# Edits to a minibinder against a HEAT repeat protein

The starting design is a 90-residue minibinder modelled against a HEAT repeat domain-containing protein from Streptomyces mirabilis.

Target sequence: MAGGRCVNSAGVKGSCQPYADSRVRVWAVFGLRYGVDAGRRDALATVLACTRDEAAEVRRGACAALVSAPADSEVSDALAACLTDETEDVRVTAAVQLALRDDPRGDEILAALEAGDDEGPYFGQLYDVGRHRRKTDTAAPR

Starting design: KQRFVIFLFFNEFTGILLVMMLNLDTDEEAFVEVEIEEDETVEDALKRLEDKLKEKGASKELIEAYKVFVEEEDLDDDNVDENFAVVELD

Predicted starting complex, target first:
Amino acid sequence: MAGGRCVNSAGVKGSCQPYADSRVRVWAVFGLRYGVDAGRRDALATVLACTRDEAAEVRRGACAALVSAPADSEVSDALAACLTDETEDVRVTAAVQLALRDDPRGDEILAALEAGDDEGPYFGQLYDVGRHRRKTDTAAPR
Amino acid sequence: KQRFVIFLFFNEFTGILLVMMLNLDTDEEAFVEVEIEEDETVEDALKRLEDKLKEKGASKELIEAYKVFVEEEDLDDDNVDENFAVVELD
Repeated sequence: MAGGRCVNSAGVKGSCQPYADSRVRVWAVFGLRYGVDAGRRDALATVLACTRDEAAEVRRGACAALVSAPADSEVSDALAACLTDETEDVRVTAAVQLALRDDPRGDEILAALEAGDDEGPYFGQLYDVGRHRRKTDTAAPR
Repeated sequence: KQRFVIFLFFNEFTGILLVMMLNLDTDEEAFVEVEIEEDETVEDALKRLEDKLKEKGASKELIEAYKVFVEEEDLDDDNVDENFAVVELD
């Protein structure tokens, strides 16, 4: 019989720090997005804390996990703090999430990506922002 | 030894029970979900999730890790919610 056991089976609520391996913390953030989507305040608080994680992949994941977070300045401010992150993926994800919330603080980053004629890894995210802006700029059809 | 990250979530508003898994040593990922049926126990729904893992061709090790997770967490109607663990297989 193959044996196995749960290691660190305590939940991730309240902090991502109990898990030393950043890949575990990334996966926790991916899962916590479902809690944020469902309106769970403890999941939201944990994701917000993860925007300040030591690992860039955790910070990027946390920014992405805020997509369904409420329209609170706490969320927007956490995203804005990521606009100066050392890692491009984090900066771009934060800028996209801010734009999806009609917060202009990341617009310079997004404009630079478009001006660079870069159709690489961020094309889908830039497309999503464009689609969002068309919807919010459009009055009811006349 | 192989190590697995497992996240299980129950959305009480939609009735959807889902599990996300990553094998940290092979990078195998799995995502499966079921909608809990009327009068269905969580135990039955957890078995249907296992069956979906098999249906998607998940490795024997990943399926075993899922089973260890369910057993070690002693999952039932009272404690499925937002459950997370790292599982090591011998």

The binder's fourth strand pairs with the target's N-terminal segment, around R5 and V7, while its second helix lies alongside. Its first three strands cover a target helical face bearing W27, G31 and Y34.

Structures and outcomes are computed, with each effect judged from a predicted interface and none measured in a laboratory. Each variant is compared with the baseline, the best design so far. Edits are always to the binder, and target residues are labelled as such.

## The sheet and the flanking helix

F31K with E73L ranks far worse. F31 rests against target Y34, whereas lysine hydrogen-bonds to it, and leucine gives up the hydrogen bond from E73 to target S9. Binder F10 also loses a backbone hydrogen bond to target R40. The loss of aromatic packing may matter, but neither edit is isolated.

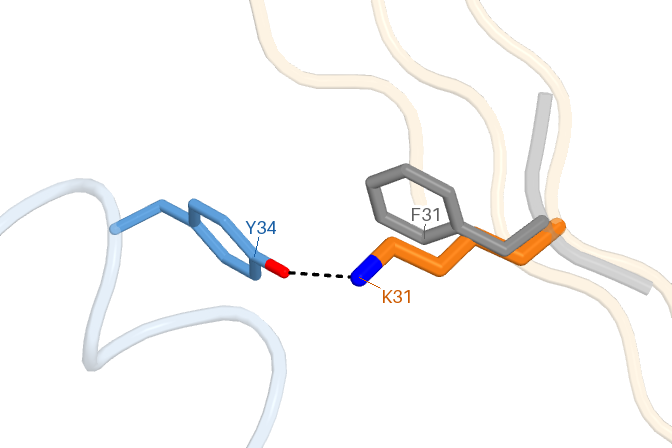
F31K beside target Y34, with the old side chain gray, the new one orange and target residues blue. The close-ups each come from a single predicted structure, whose polar contacts are dashed; the discussion ignores those that don't recur across predictions.

F13W with E72D scores below the baseline. Tryptophan loses the faint contact of F13 with target A38, and the shorter aspartate no longer reaches target R5 and C6. Either change could be responsible.

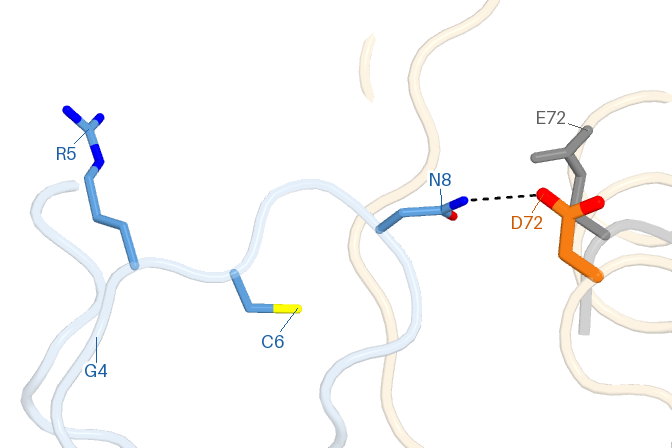
E72D with target G4, R5, C6 and N8.

F7T with F9D is strongly disfavored by the calculation, which cannot place the binder reliably. In the baseline, F7 covers target G31 and F9 lies over target Y34, G35 and R40. Glycines leave room on a helix surface for large rings, which small polar side chains probably cannot replace.

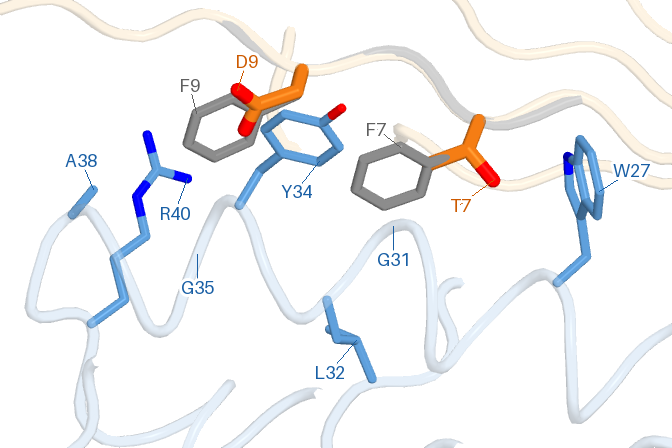
F7T and F9D laid onto the baseline's pose, near target G31, Y34, G35 and R40.

E29K with F84L comes out ahead in the prediction. Lysine lies against target W27, as glutamate does. Leucine keeps target Y19 and A28, lets go of target V12 and V24, and adds a backbone hydrogen bond to target Y19. Binder M20 gains one to target W27. Leucine may let the sheet settle closer, and lysine may suit the aromatic ring. Both edits enter the baseline.

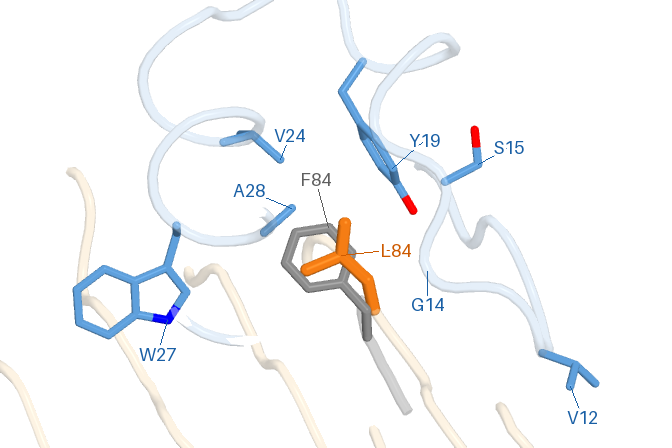
F84L among target V12, Y19, V24 and A28.

F31W with E88H ranks far worse. Tryptophan adds target F30 to the contact with target Y34, and histidine retains backbone pairing with target R5. Binder F7 loses touch with target L32, which could reflect a shifted sheet, but the contacts do not explain so large a drop.

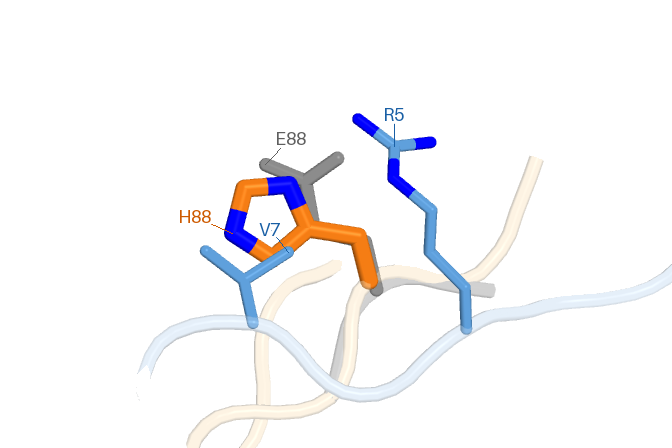
E88H beside target R5 and V7.

V68L with E73S leaves the ranking about the same, and neither is kept. Leucine meets target G4 and R5 just as valine does. Serine only grazes target N8, so the hydrogen bond from E73 to target S9 appears dispensable.

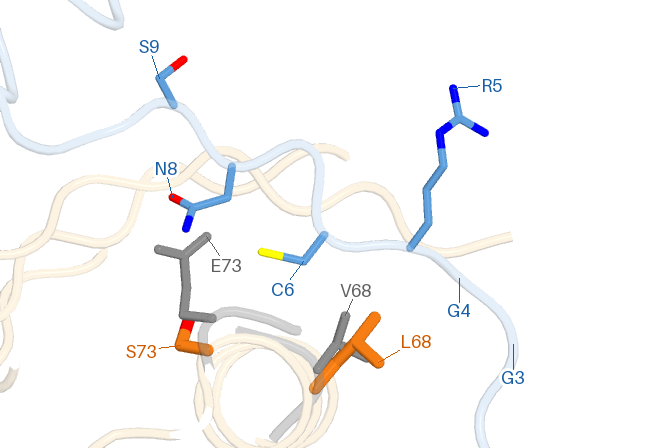
V68L and E73S near target G4, R5, N8 and S9.

## Side chains around target W27

V5Y with L84V falls far behind in the prediction, and its binding arrangement is uncertain. Baseline V5 fits against target V24 and W27, and L84 against target Y19 and A28. Tyrosine may crowd the first site, while valine may underfill the second.

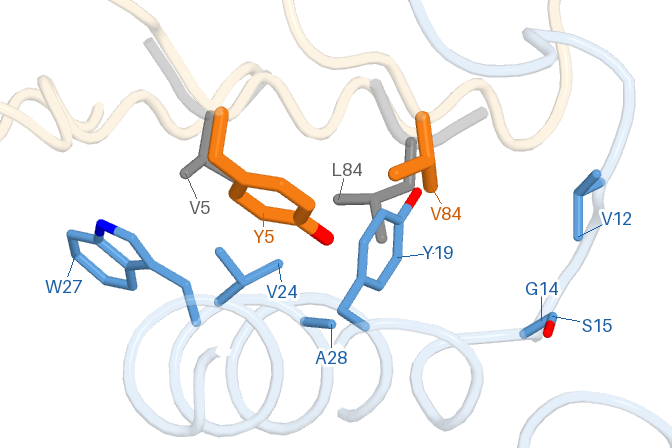
V5Y and L84V with target Y19, V24, W27 and A28.

The combination of V5Y, F7L and K29I also scores far below the baseline, again without a dependable placement. It alters two neighbors of target W27 and removes the ring covering target G31 and L32. The recurrence of V5Y casts suspicion on tyrosine without isolating it.

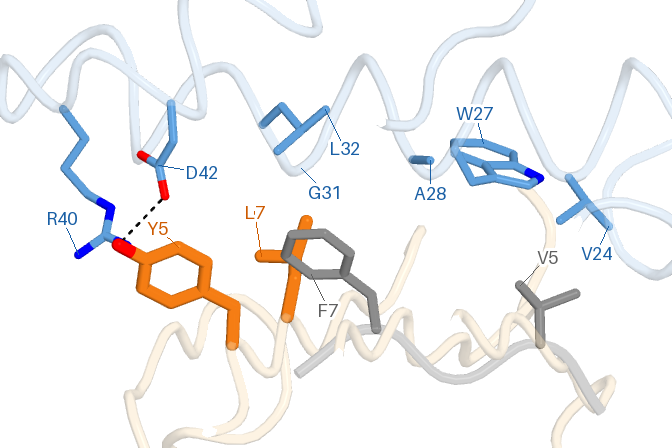
V5Y and F7L near target V24, W27, G31 and L32.

Together, L22F, E64V and F69I are expected to give a much weaker binder. Phenylalanine keeps the contact of L22 with target W27, but binder V5 loses its contact with that residue and M20 its hydrogen bond, suggesting that the ring displaces its neighbors. Position 64 trades a faint contact with target G3 for packing against target A2, and position 69 still only brushes target C6.

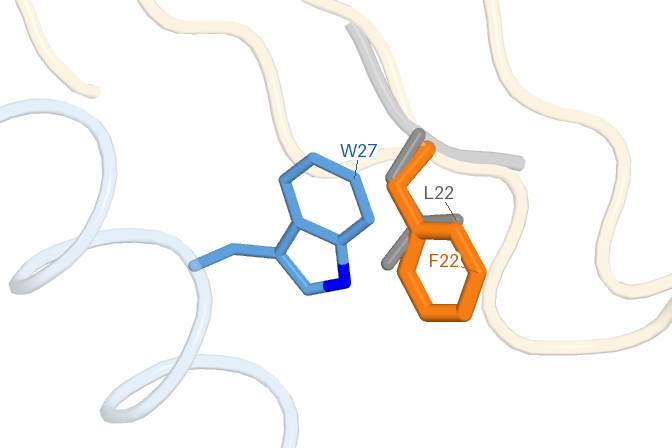
L22F against target W27.

## The loops and the rim

F13K with N83K is favored by the calculation, and both are carried forward. Lysine 13 turns a marginal contact with target A38 into a hydrogen bond to its backbone. Lysine 83 just reaches target A10, where asparagine has no lasting contact. The new bond is a plausible source of the gain, since a flexible donor suits the exposed carbonyls at a helix end.

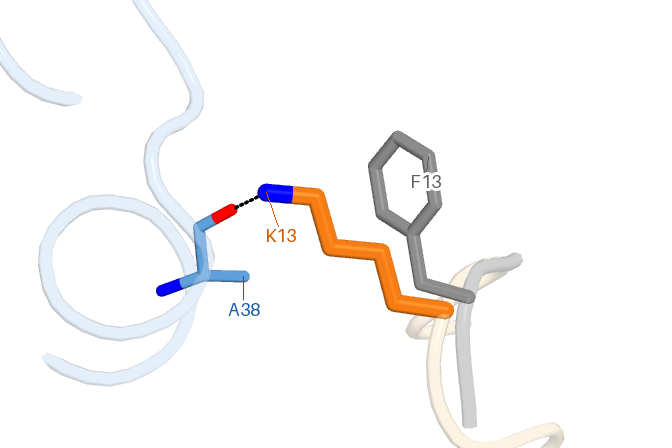
F13K beside target A38.

R3N, V68T and E82I together rank better, and all three join the baseline. Asparagine gives up a salt bridge to target D21 but also removes a positive charge near target R23. Threonine preserves the contacts with target G4 and R5. Isoleucine removes a negative charge near target D42 and extends packing from target V12 to target L32 and R40. Less repulsion and more nonpolar burial may both contribute.

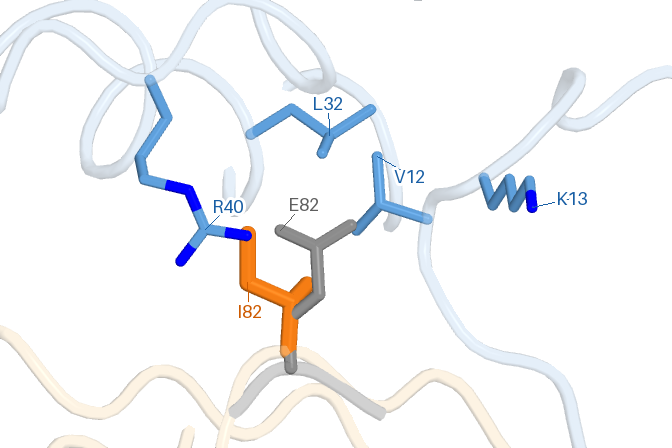
E82I among target V12, K13, L32 and R40.

L22K with K29A makes little difference to the ranking and is not adopted. Lysine 22 still lies against target W27, presumably through its aliphatic stem, while alanine 29 nearly loses that contact. A long side chain at position 29 therefore seems optional here.

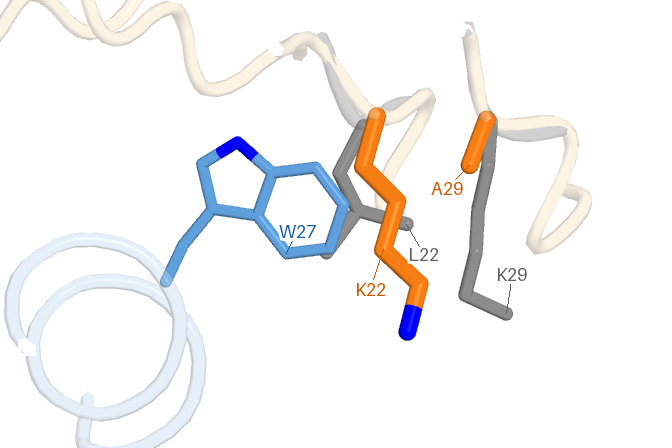
L22K and K29A beside target W27.

A85V with D90Q scores about level, leaving the baseline unchanged. Position 85 shifts its contact from target S9 to target C6. Glutamine stays against target G3 but lacks the backbone pairing of D90, suggesting that this end of the strand contributes little.

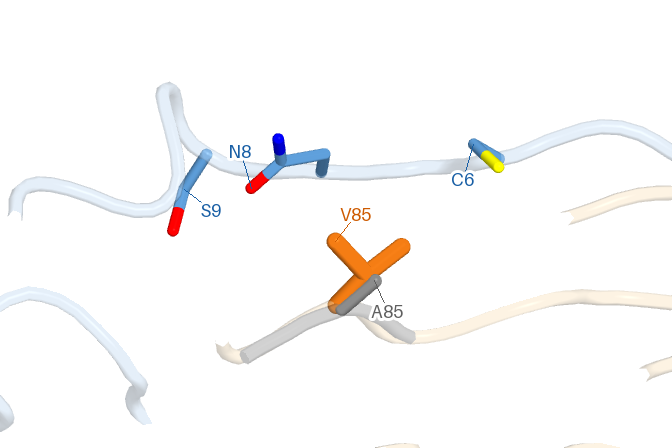
A85V with target C6, N8 and S9.

## The central face and its borders

F7L with F31L is strongly disfavored by the calculation. Leucine 7 keeps target G31 but exchanges target L32 for A28, while binder F9 loses target A38 and M20 its hydrogen bond to target W27. Leucine may cover this shallow patch less well than a ring. F31 has no persistent target contact in this baseline and leucine only skims target Y34, so any cost there may be indirect.

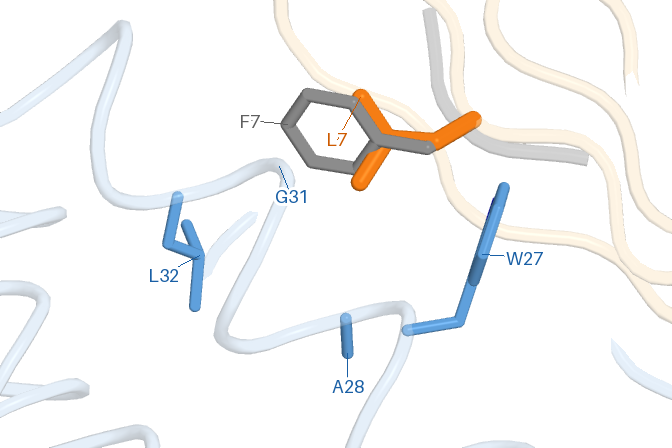
F7L over target W27, A28, G31 and L32.

I82Q with L84M comes out behind in the prediction. Glutamine loses the contact with target L32. Methionine still meets target Y19 and A28 but lacks the backbone hydrogen bonds of L84 to target A10 and Y19. The branched nonpolar pair probably seats this strand better.

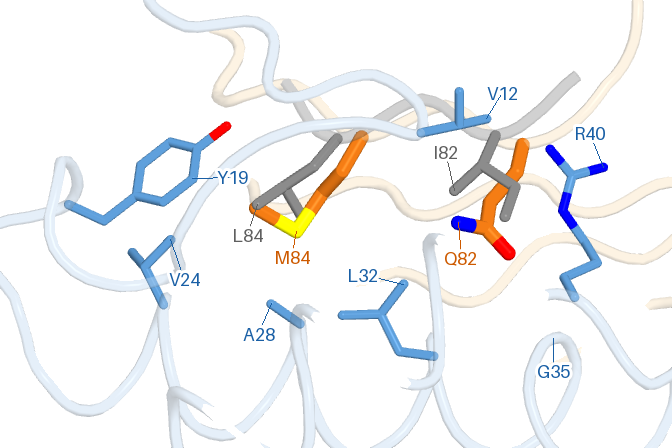
I82Q and L84M with target V12, Y19, A28, L32 and R40.

N11H with L24I ranks worse. Histidine makes fuller contact with target A38 than asparagine does, but binder K13 loses its hydrogen bond there. Isoleucine remains against target R23 without the backbone hydrogen bond of L24. The lost bonds may outweigh the added packing.

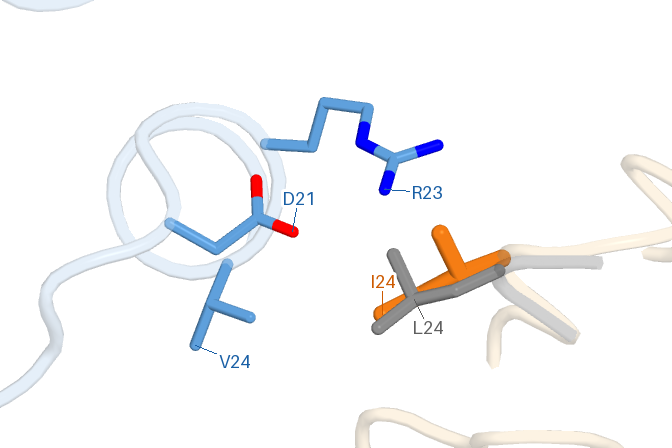
L24I near target D21, R23 and V24.

The variant carrying F7W, M20N and A85Y scores far below the baseline. Tryptophan adds target W27 and A28 to the contacts of F7, and tyrosine adds target C6 to that of A85. Asparagine, however, retains only target W27, abandoning the contacts of M20 with target F30, G31 and Y34. Uncovering this nonpolar patch is a likely cost, though the larger rings may also crowd the interface.

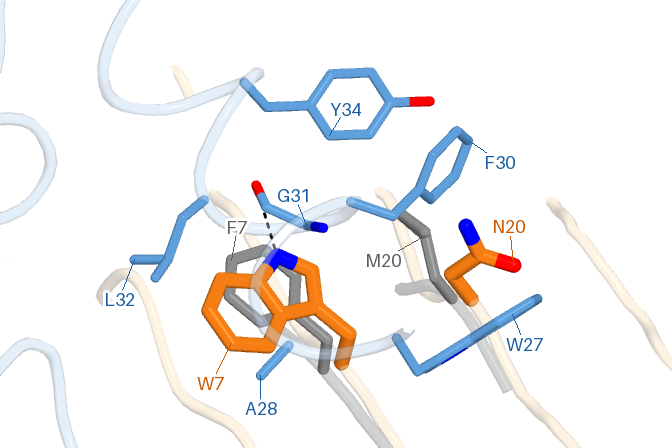
F7W and M20N with target W27, F30, G31, L32 and Y34.

T68D, E72K and E88M together rank about even with the baseline and are not retained. Aspartate and methionine make only light contact around target R5, and lysine loses the contacts of E72 with target R5 and C6. Even the salt bridge and backbone pairing from E88 to target R5 disappear. This edge seems tolerant, so the earlier drops with E72D and E88H cannot simply be blamed on removing glutamate.

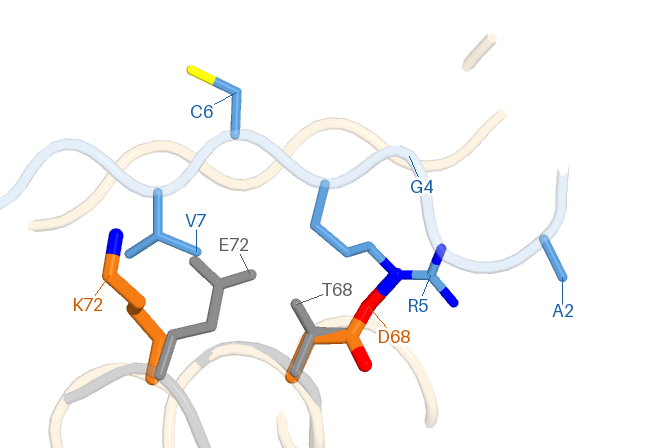
T68D and E72K near target G4, R5 and C6.

## What the predictions favor

The best design carries R3N, F13K, E29K, V68T, E82I, N83K and F84L. It ranks far better than the start, and its interface is predicted with confidence.

Final design: KQNFVIFLFFNEKTGILLVMMLNLDTDEKAFVEVEIEEDETVEDALKRLEDKLKEKGASKELIEAYKTFVEEEDLDDDNVDIKLAVVELD

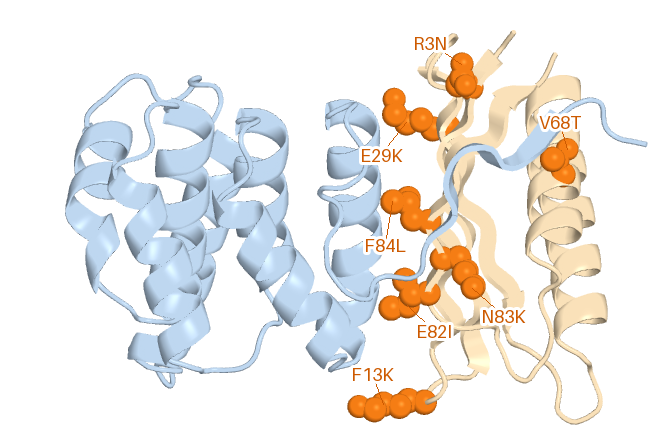
The final complex, with the target pale blue, the binder pale orange and side chains that differ from the start as orange spheres.

Because every variant combines edits, preferences at single positions remain inferences. The predictions favor a closely fitted nonpolar face over the target helix: a compact V5 beside target V24 and W27, phenylalanines at 7 and 9 over target G31 and G35, and M20 spanning target W27 to Y34. F31 is best retained, since every variant replacing it ranks far worse, although its role is unclear.

On the fourth strand, they favor I82 against target V12 and L32, and L84 against target Y19 and A28, with binder L84 and V86 pairing with the target backbone. At the rim, they favor a donor such as K13 for the backbone of target A38, and L24 bonding to target R23. Positions 68, 72, 73, 88 and 90 each accept at least one substitution that weakens their contacts.

The changes to avoid, by these predictions, are small polar residues at 7, 9 or 20, bulky rings at 5 or 22, leucine or tryptophan at 7, and like charges near target R23 or D42.